The target was cytochrome c class I from Thermaceae.

Target sequence: MRVWGRTLLVALLLGGLALAQDGLGAQVYQQCAGCHQESGMGLPGIFPPLAGTLPRIAAAEGGRDYLIRVVLFGMMGPIESVNGSYNGQMPAWGGSFDDAQIAAVLNYVLTAWGNDALLPKGWEAIAPEEVQAARVEDLKPQEVLKLRPKVEFGE

Starting binder sequence: SPLALFLAMSPGEREEVLRRMEESMRSFRKFLAQYEGREDAPQYQQMKAMYEQLEGYYRQFKEANQ

All structures and binding effects described here were computed, and would need to be confirmed by experiment.

## Step 1: Phe31Tyr/Leu54Met

Predicted binding with Phe31Tyr/Leu54Met worsened, and the starting design remained the parent, the best design so far. The binder's Phe31, on helix 2, had rested against target Gln31 and Trp93, and its Leu54, on helix 3, against target Phe47. The variant could not be placed reliably on the target. Either the added hydroxyl or the more flexible methionine may have disturbed the packing.

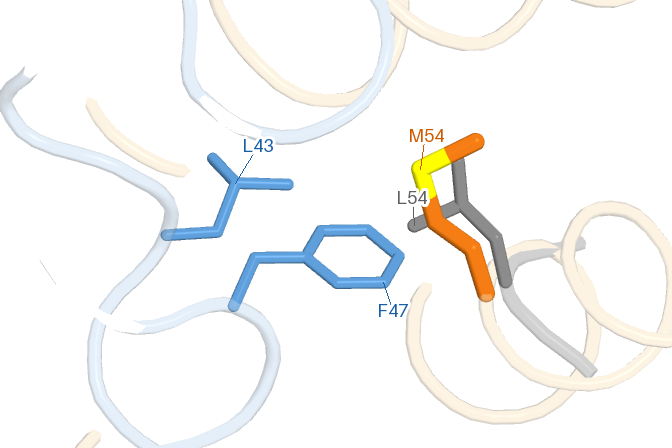
Leu54Met is shown with the old side chain in gray, the new one in orange, and target Leu43 and Phe47 in blue. The close-ups each come from a single predicted structure, whose polar contacts are dashed; the text counts only contacts that most of the models share.

## Step 2: Met9Asp

Set against the parent, Met9Asp was far inferior in predicted binding and was discarded. Met9, in a binder loop, had lain against target Pro44. No dependable bound structure emerged for the variant, but a short, charged aspartate was plausibly a poor partner for the nonpolar proline ring.

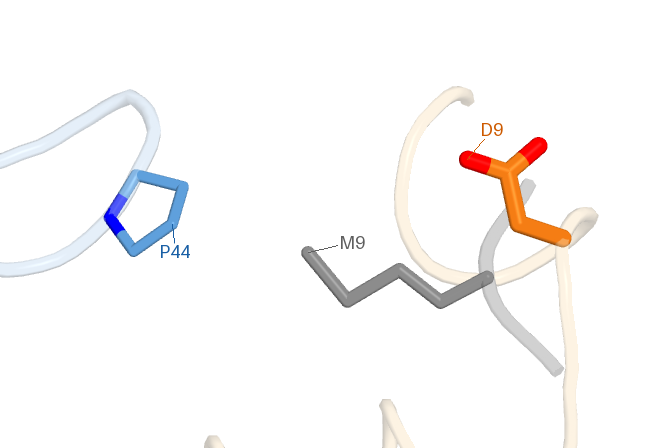
Met9Asp is shown beside target Pro44.

## Step 3: Arg20Trp

Arg20Trp was computed to be strongly affinity-lowering and was dropped. Arg20, on binder helix 2, had hydrogen-bonded to the backbone of target Gly42 and leaned on target Leu43. The variant's binding mode was uncertain, though the broad, rigid indole may have been hard to accommodate.

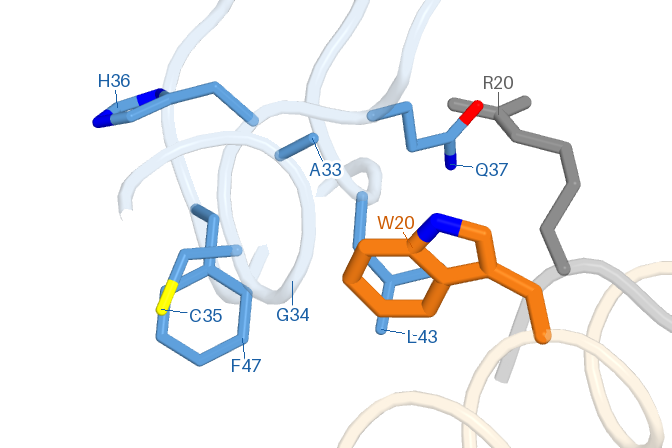
Arg20Trp is shown with target Ala33 through Gln37, Leu43 and Phe47.

## Step 4: Gln46Asp/Met47Arg

The prediction marked Gln46Asp/Met47Arg as a far worse binder, so the parent stood. On binder helix 3, Gln46 had hydrogen-bonded to target Gln89 and contacted target Pro91, which the binder's Met47 only grazed. Placing charges beside this proline may have been costly, but the variant gave no trustworthy complex, and neither mutation was tested alone.

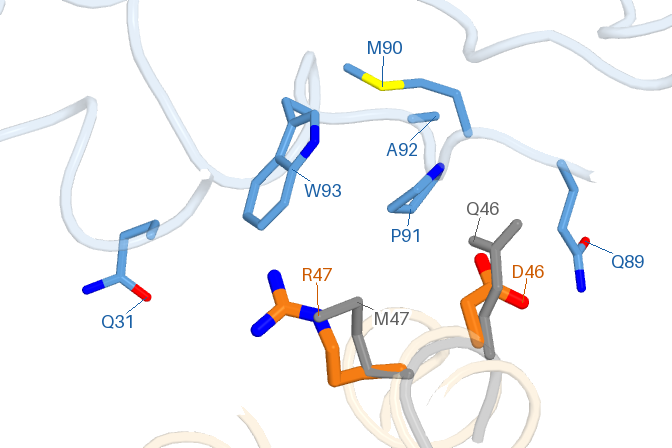
Gln46Asp/Met47Arg is overlaid on the parent's pose, with target residues including Gln89, Pro91 and Trp93.

## Step 5: Ser24Leu

Against the target, Ser24Leu made for a worse predicted binder and was not kept. Ser24, on binder helix 2, had formed a hydrogen bond to the backbone of target Gly34. Leucine exchanged it for packing against target Gly34, Cys35 and Phe47. Meanwhile, binder Phe28 lost target Cys35 and Phe47, and binder Met21 lost target Leu43. The larger side chain seemed to gain its contacts at its neighbors' expense.

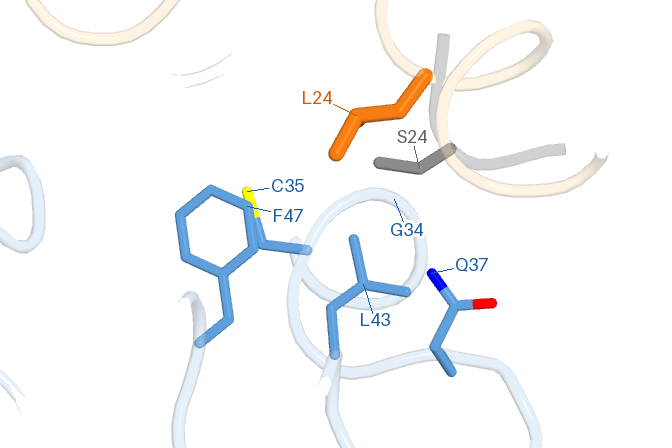
Ser24Leu is shown with target Gly34, Cys35, Gln37, Leu43 and Phe47.

## Step 6: Leu5Thr/Met50Ile

With Leu5Thr/Met50Ile in place, the design was predicted to outbind the parent, and it became the new parent. On binder helix 1, Leu5 had only brushed target Pro44 and Gly45, whereas threonine settled against Pro44. On helix 3, isoleucine kept methionine's contacts with target Phe47, Gln89 and Pro91. Both new residues were beta-branched, with less flexibility to lose on binding, but the gain could not be assigned to either one.

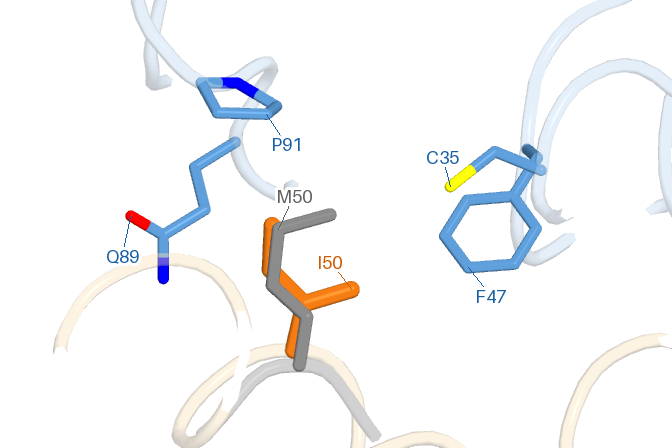
Met50Ile is shown with target Cys35, Phe47, Gln89 and Pro91.

## Step 7: Pro2Met/Thr5Gln

Modelled binding with Pro2Met/Thr5Gln worsened sharply, and the pair was rejected. The binder's Pro2 had touched target Gly45, and its Thr5 target Pro44. The variant had no convincing placement. Two long, flexible side chains may have fitted this target loop less well than two compact ones, although their separate effects were unknown.

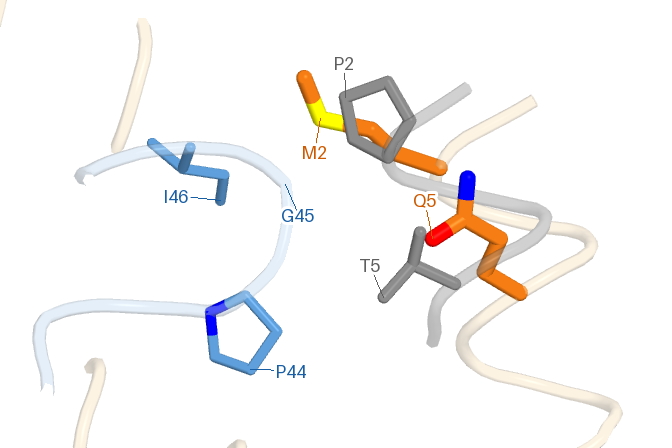
Pro2Met/Thr5Gln is shown with target Pro44, Gly45 and Ile46.

## Step 8: Val17Leu

Compared with the parent, Val17Leu was superior in predicted binding and was carried forward. Val17, on binder helix 2, had scarcely reached target Leu43 and Pro44. Leucine, longer by one carbon, packed against Leu43, while binder Met21 gave up its contact with that residue. The extra reach may have helped, but this exchange of contacts did not establish the cause.

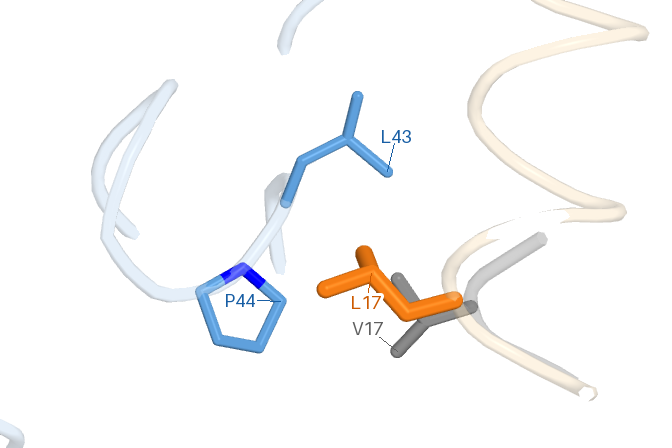
Val17Leu is shown with target Leu43 and Pro44.

## Step 9: Thr5Met

Thr5Met was predicted to lower affinity greatly, and threonine stayed. Methionine met the same target residues, Pro44 and Gly45, that threonine touched in this parent, so the contacts did not explain the loss. A preference for a compact side chain at binder position 5 was one possible reading.

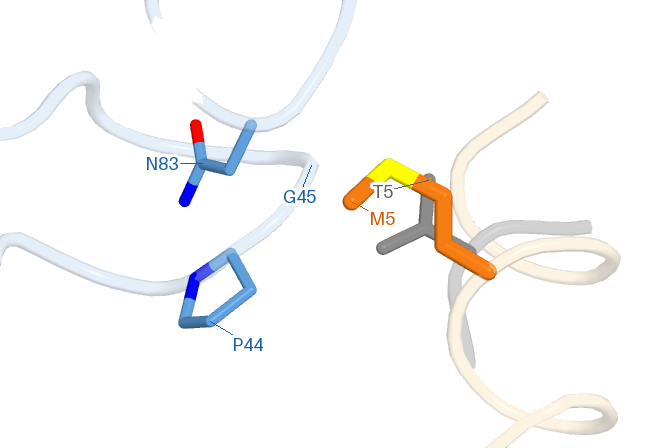
Thr5Met is shown with target Pro44, Gly45 and Asn83.

## Step 10: Thr5Glu

Thr5Glu was expected to be a much worse binder and was set aside. Glutamate made a hydrogen bond to the backbone of target Gly45, but lost threonine's packing against target Pro44 and Gly45. The bond apparently could not repay that loss and the cost of drawing a carboxylate partly out of water.

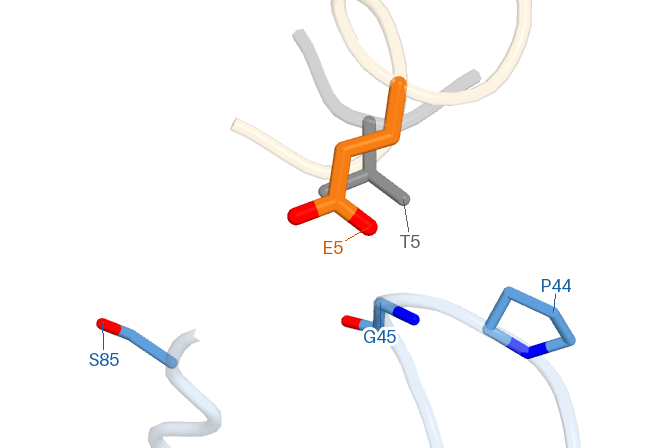
Thr5Glu is shown with target Pro44, Gly45 and Ser85.

## Step 11: Ser24Gln

Ser24Gln made for a far worse binder in the predictions, and serine was retained. The variant's position on the target was unresolved. Although glutamine could in principle form hydrogen bonds, it was probably too long to reproduce serine's bond to the backbone of target Gly34. Together with Ser24Leu, this suggested a site with little room for larger residues, polar or not.

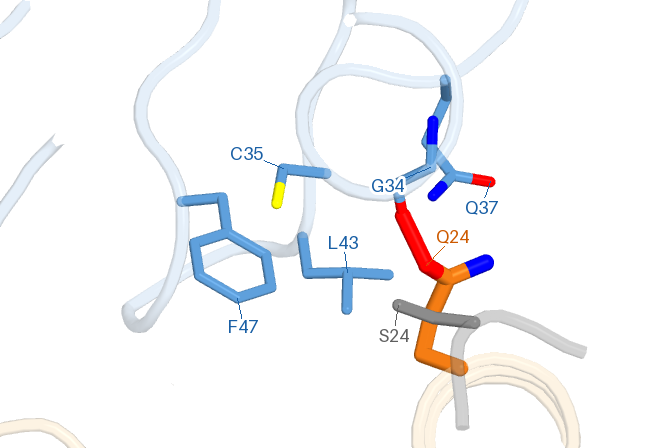
Ser24Gln is shown with target Gly34, Cys35, Gln37, Leu43 and Phe47.

## Step 12: Leu17Glu

With Leu17Glu in place, the binder was predicted roughly to match the parent, which kept its leucine. Glutamate only skimmed target Leu43 and Pro44, but binder Met21 regained its contact with Leu43 and may have compensated. A similar arrangement had existed with valine, however, so packing on Leu43 could not fully explain the earlier gain at position 17.

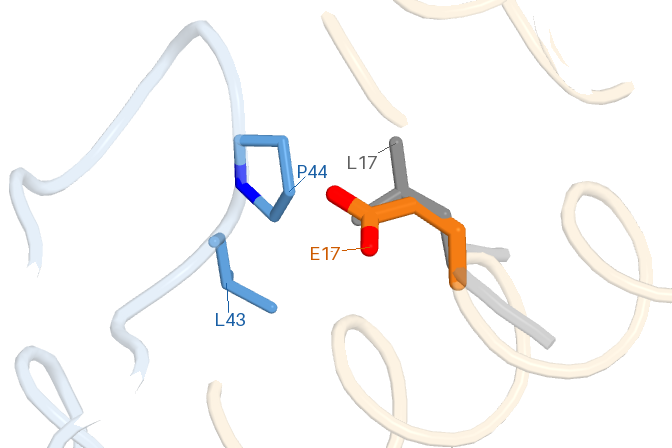
Leu17Glu is shown with target Leu43 and Pro44.

## Step 13: Ile50Thr

Computed binding with Ile50Thr fell steeply, and the mutation was discarded. The binder's Ile50 had spanned target Phe47, Gln89 and Pro91, whereas threonine reached only Phe47. Since threonine was also beta-branched, the position seemed to need the nonpolar bulk that both isoleucine and methionine had supplied.

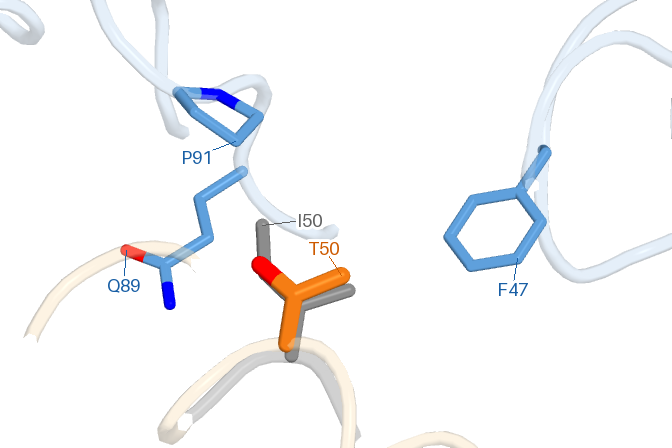
Ile50Thr is shown with target Phe47, Gln89 and Pro91.

## Step 14: Gln43Ile

Set beside the parent, Gln43Ile was superior in modelled binding and replaced it. Gln43, on binder helix 3, had contacted target Trp93 and hydrogen-bonded to target Ser96. Isoleucine gave up that bond, kept Trp93 and added target Pro91. Covering the two rings with a hydrophobic side chain was probably worth more than a hydrogen bond for which water could compete.

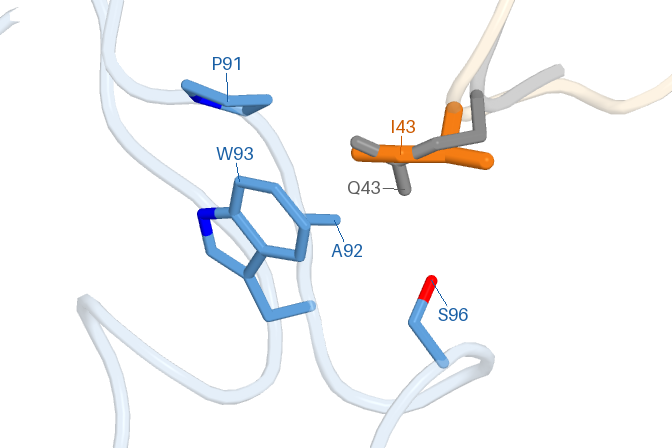
Gln43Ile is shown with target Pro91, Ala92, Trp93 and Ser96.

## Step 15: Pro2Thr/Phe31Gln

Pro2Thr/Phe31Gln was classed by prediction as strongly affinity-lowering and was not adopted. At binder position 2, packing against target Gly45 became a hydrogen bond to its backbone. At binder position 31, packing against target Gln31 and Trp93 became a hydrogen bond to the backbone of target Gln31. Binder Arg20 also regained its bond to the backbone of target Gly42, while binder Thr5 lost contact with Gly45. The new bonds apparently did not make up for the lost packing, though neither mutation could be blamed alone.

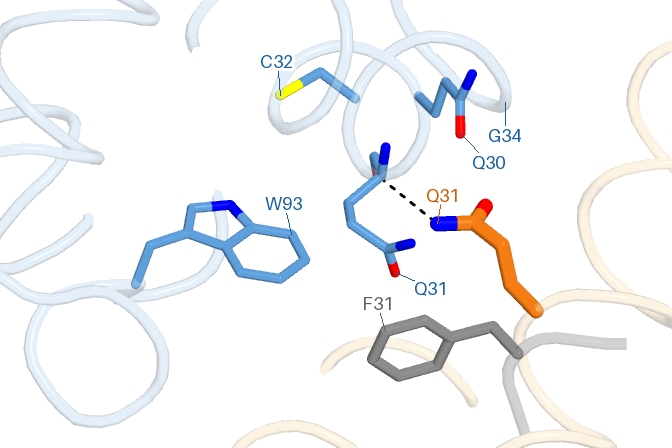
The binder's Phe31Gln is shown with target Gln30, Gln31, Cys32, Gly34 and Trp93.

## Step 16: Ala4Glu

Ala4Glu was predicted to be an essentially neutral change, and the parent stood. Neither residue at this site on binder helix 1 made lasting contact with the target, which probably explained why a charge was tolerated.

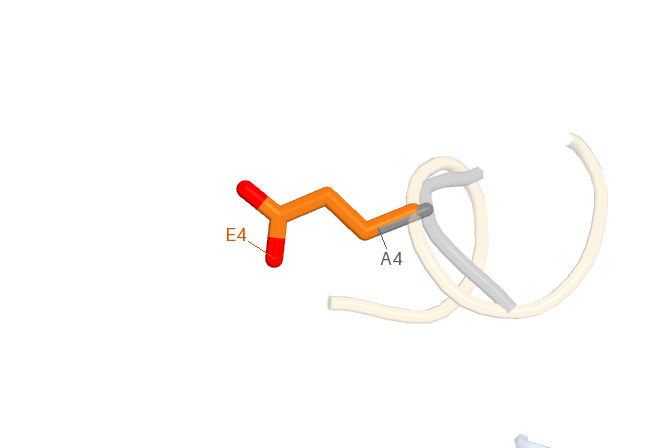
Ala4Glu is shown with no target residue near enough to be drawn.

## Step 17: Arg20Leu

Against the target, Arg20Leu made for about the same predicted binding and was not carried forward. In this parent, the binder's Arg20 made only glancing contact with target Gln37 and Leu43. Leucine rested against Leu43 without evident benefit, suggesting that further packing there added little.

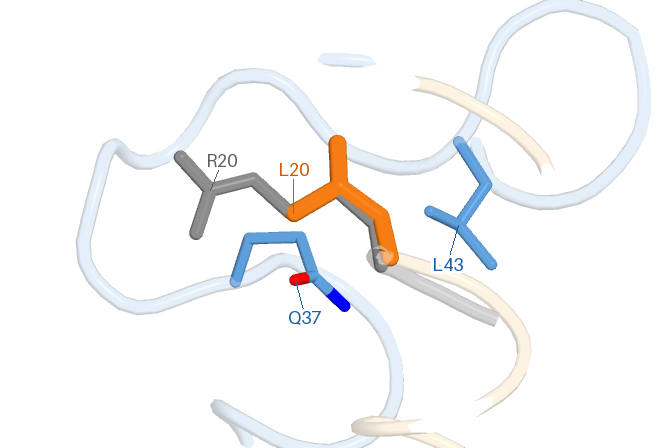
Arg20Leu is shown with target Gln37 and Leu43.

## Step 18: Arg20Gln

With Arg20Gln in place, the binder appeared to match the parent in computed affinity, and arginine stayed. Glutamine also lay against target Leu43, which arginine had only grazed. Charged, nonpolar and neutral polar residues thus served about equally at binder position 20, pointing to size or shape as the likely difficulty with tryptophan in the starting design.

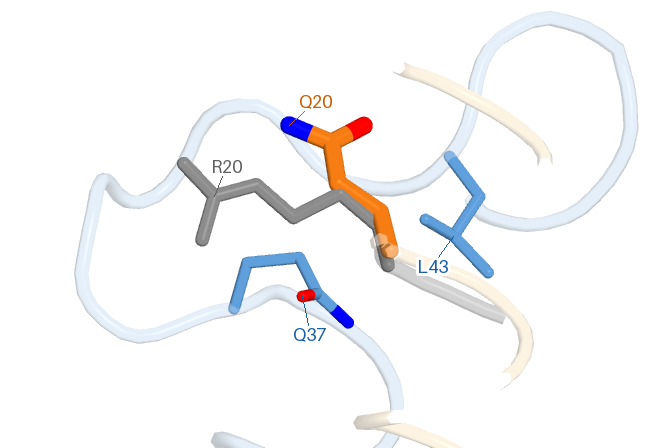
Arg20Gln is shown with target Gln37 and Leu43.

## The resulting design and the target's preferences

The best design was the one reached in step 14, carrying Leu5Thr/Val17Leu/Gln43Ile/Met50Ile. It was predicted to bind far better than the starting design, and its interface was modelled with confidence.

Final binder sequence: SPLATFLAMSPGEREELLRRMEESMRSFRKFLAQYEGREDAPIYQQMKAIYEQLEGYYRQFKEANQ

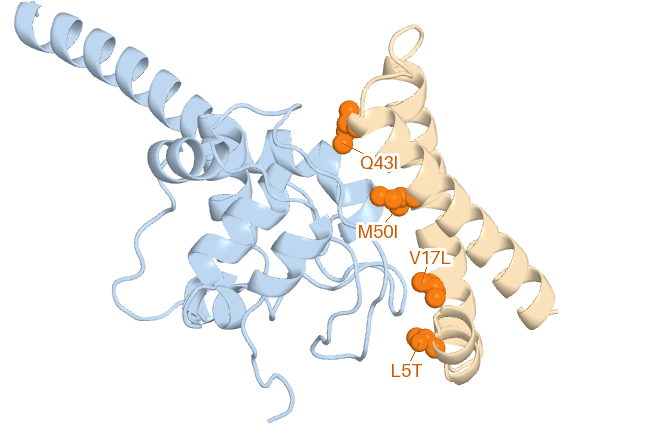
The whole final complex is shown with the target in pale blue, the binder in pale orange, and the side chains of Leu5Thr/Val17Leu/Gln43Ile/Met50Ile as orange spheres.

The predictions favored close, largely nonpolar packing over two loop segments of the target, Leu43 to Phe47 and Gln89 to Trp93. The binder's Ile50 bridged them, and its Ile43 and Met47 covered target Pro91 and Trp93. Binder Phe31 also met Trp93, while binder Gln46 touched Pro91 and hydrogen-bonded to the backbone of target Ala92. Binder Met21, Phe28, Leu54, Tyr57 and Phe61 lined target Ile46 and Phe47, although none was mutated alone.

The clearest preferences on the binder were for medium-sized hydrophobic side chains at positions 43 and 50, a compact threonine at 5, methionine over aspartate at 9, and a small serine at 24 to bond with the backbone of target Gly34. Pro2, Phe31, Gln46, Met47 and Leu54 seemed worth keeping, on the evidence of paired mutations only. Positions 4, 17 and 20 were more permissive, though leucine outdid valine at 17. The predictions argued against long side chains at 5 and 24, tryptophan at 20, a small polar residue at 50, and trading established packing for new hydrogen bonds.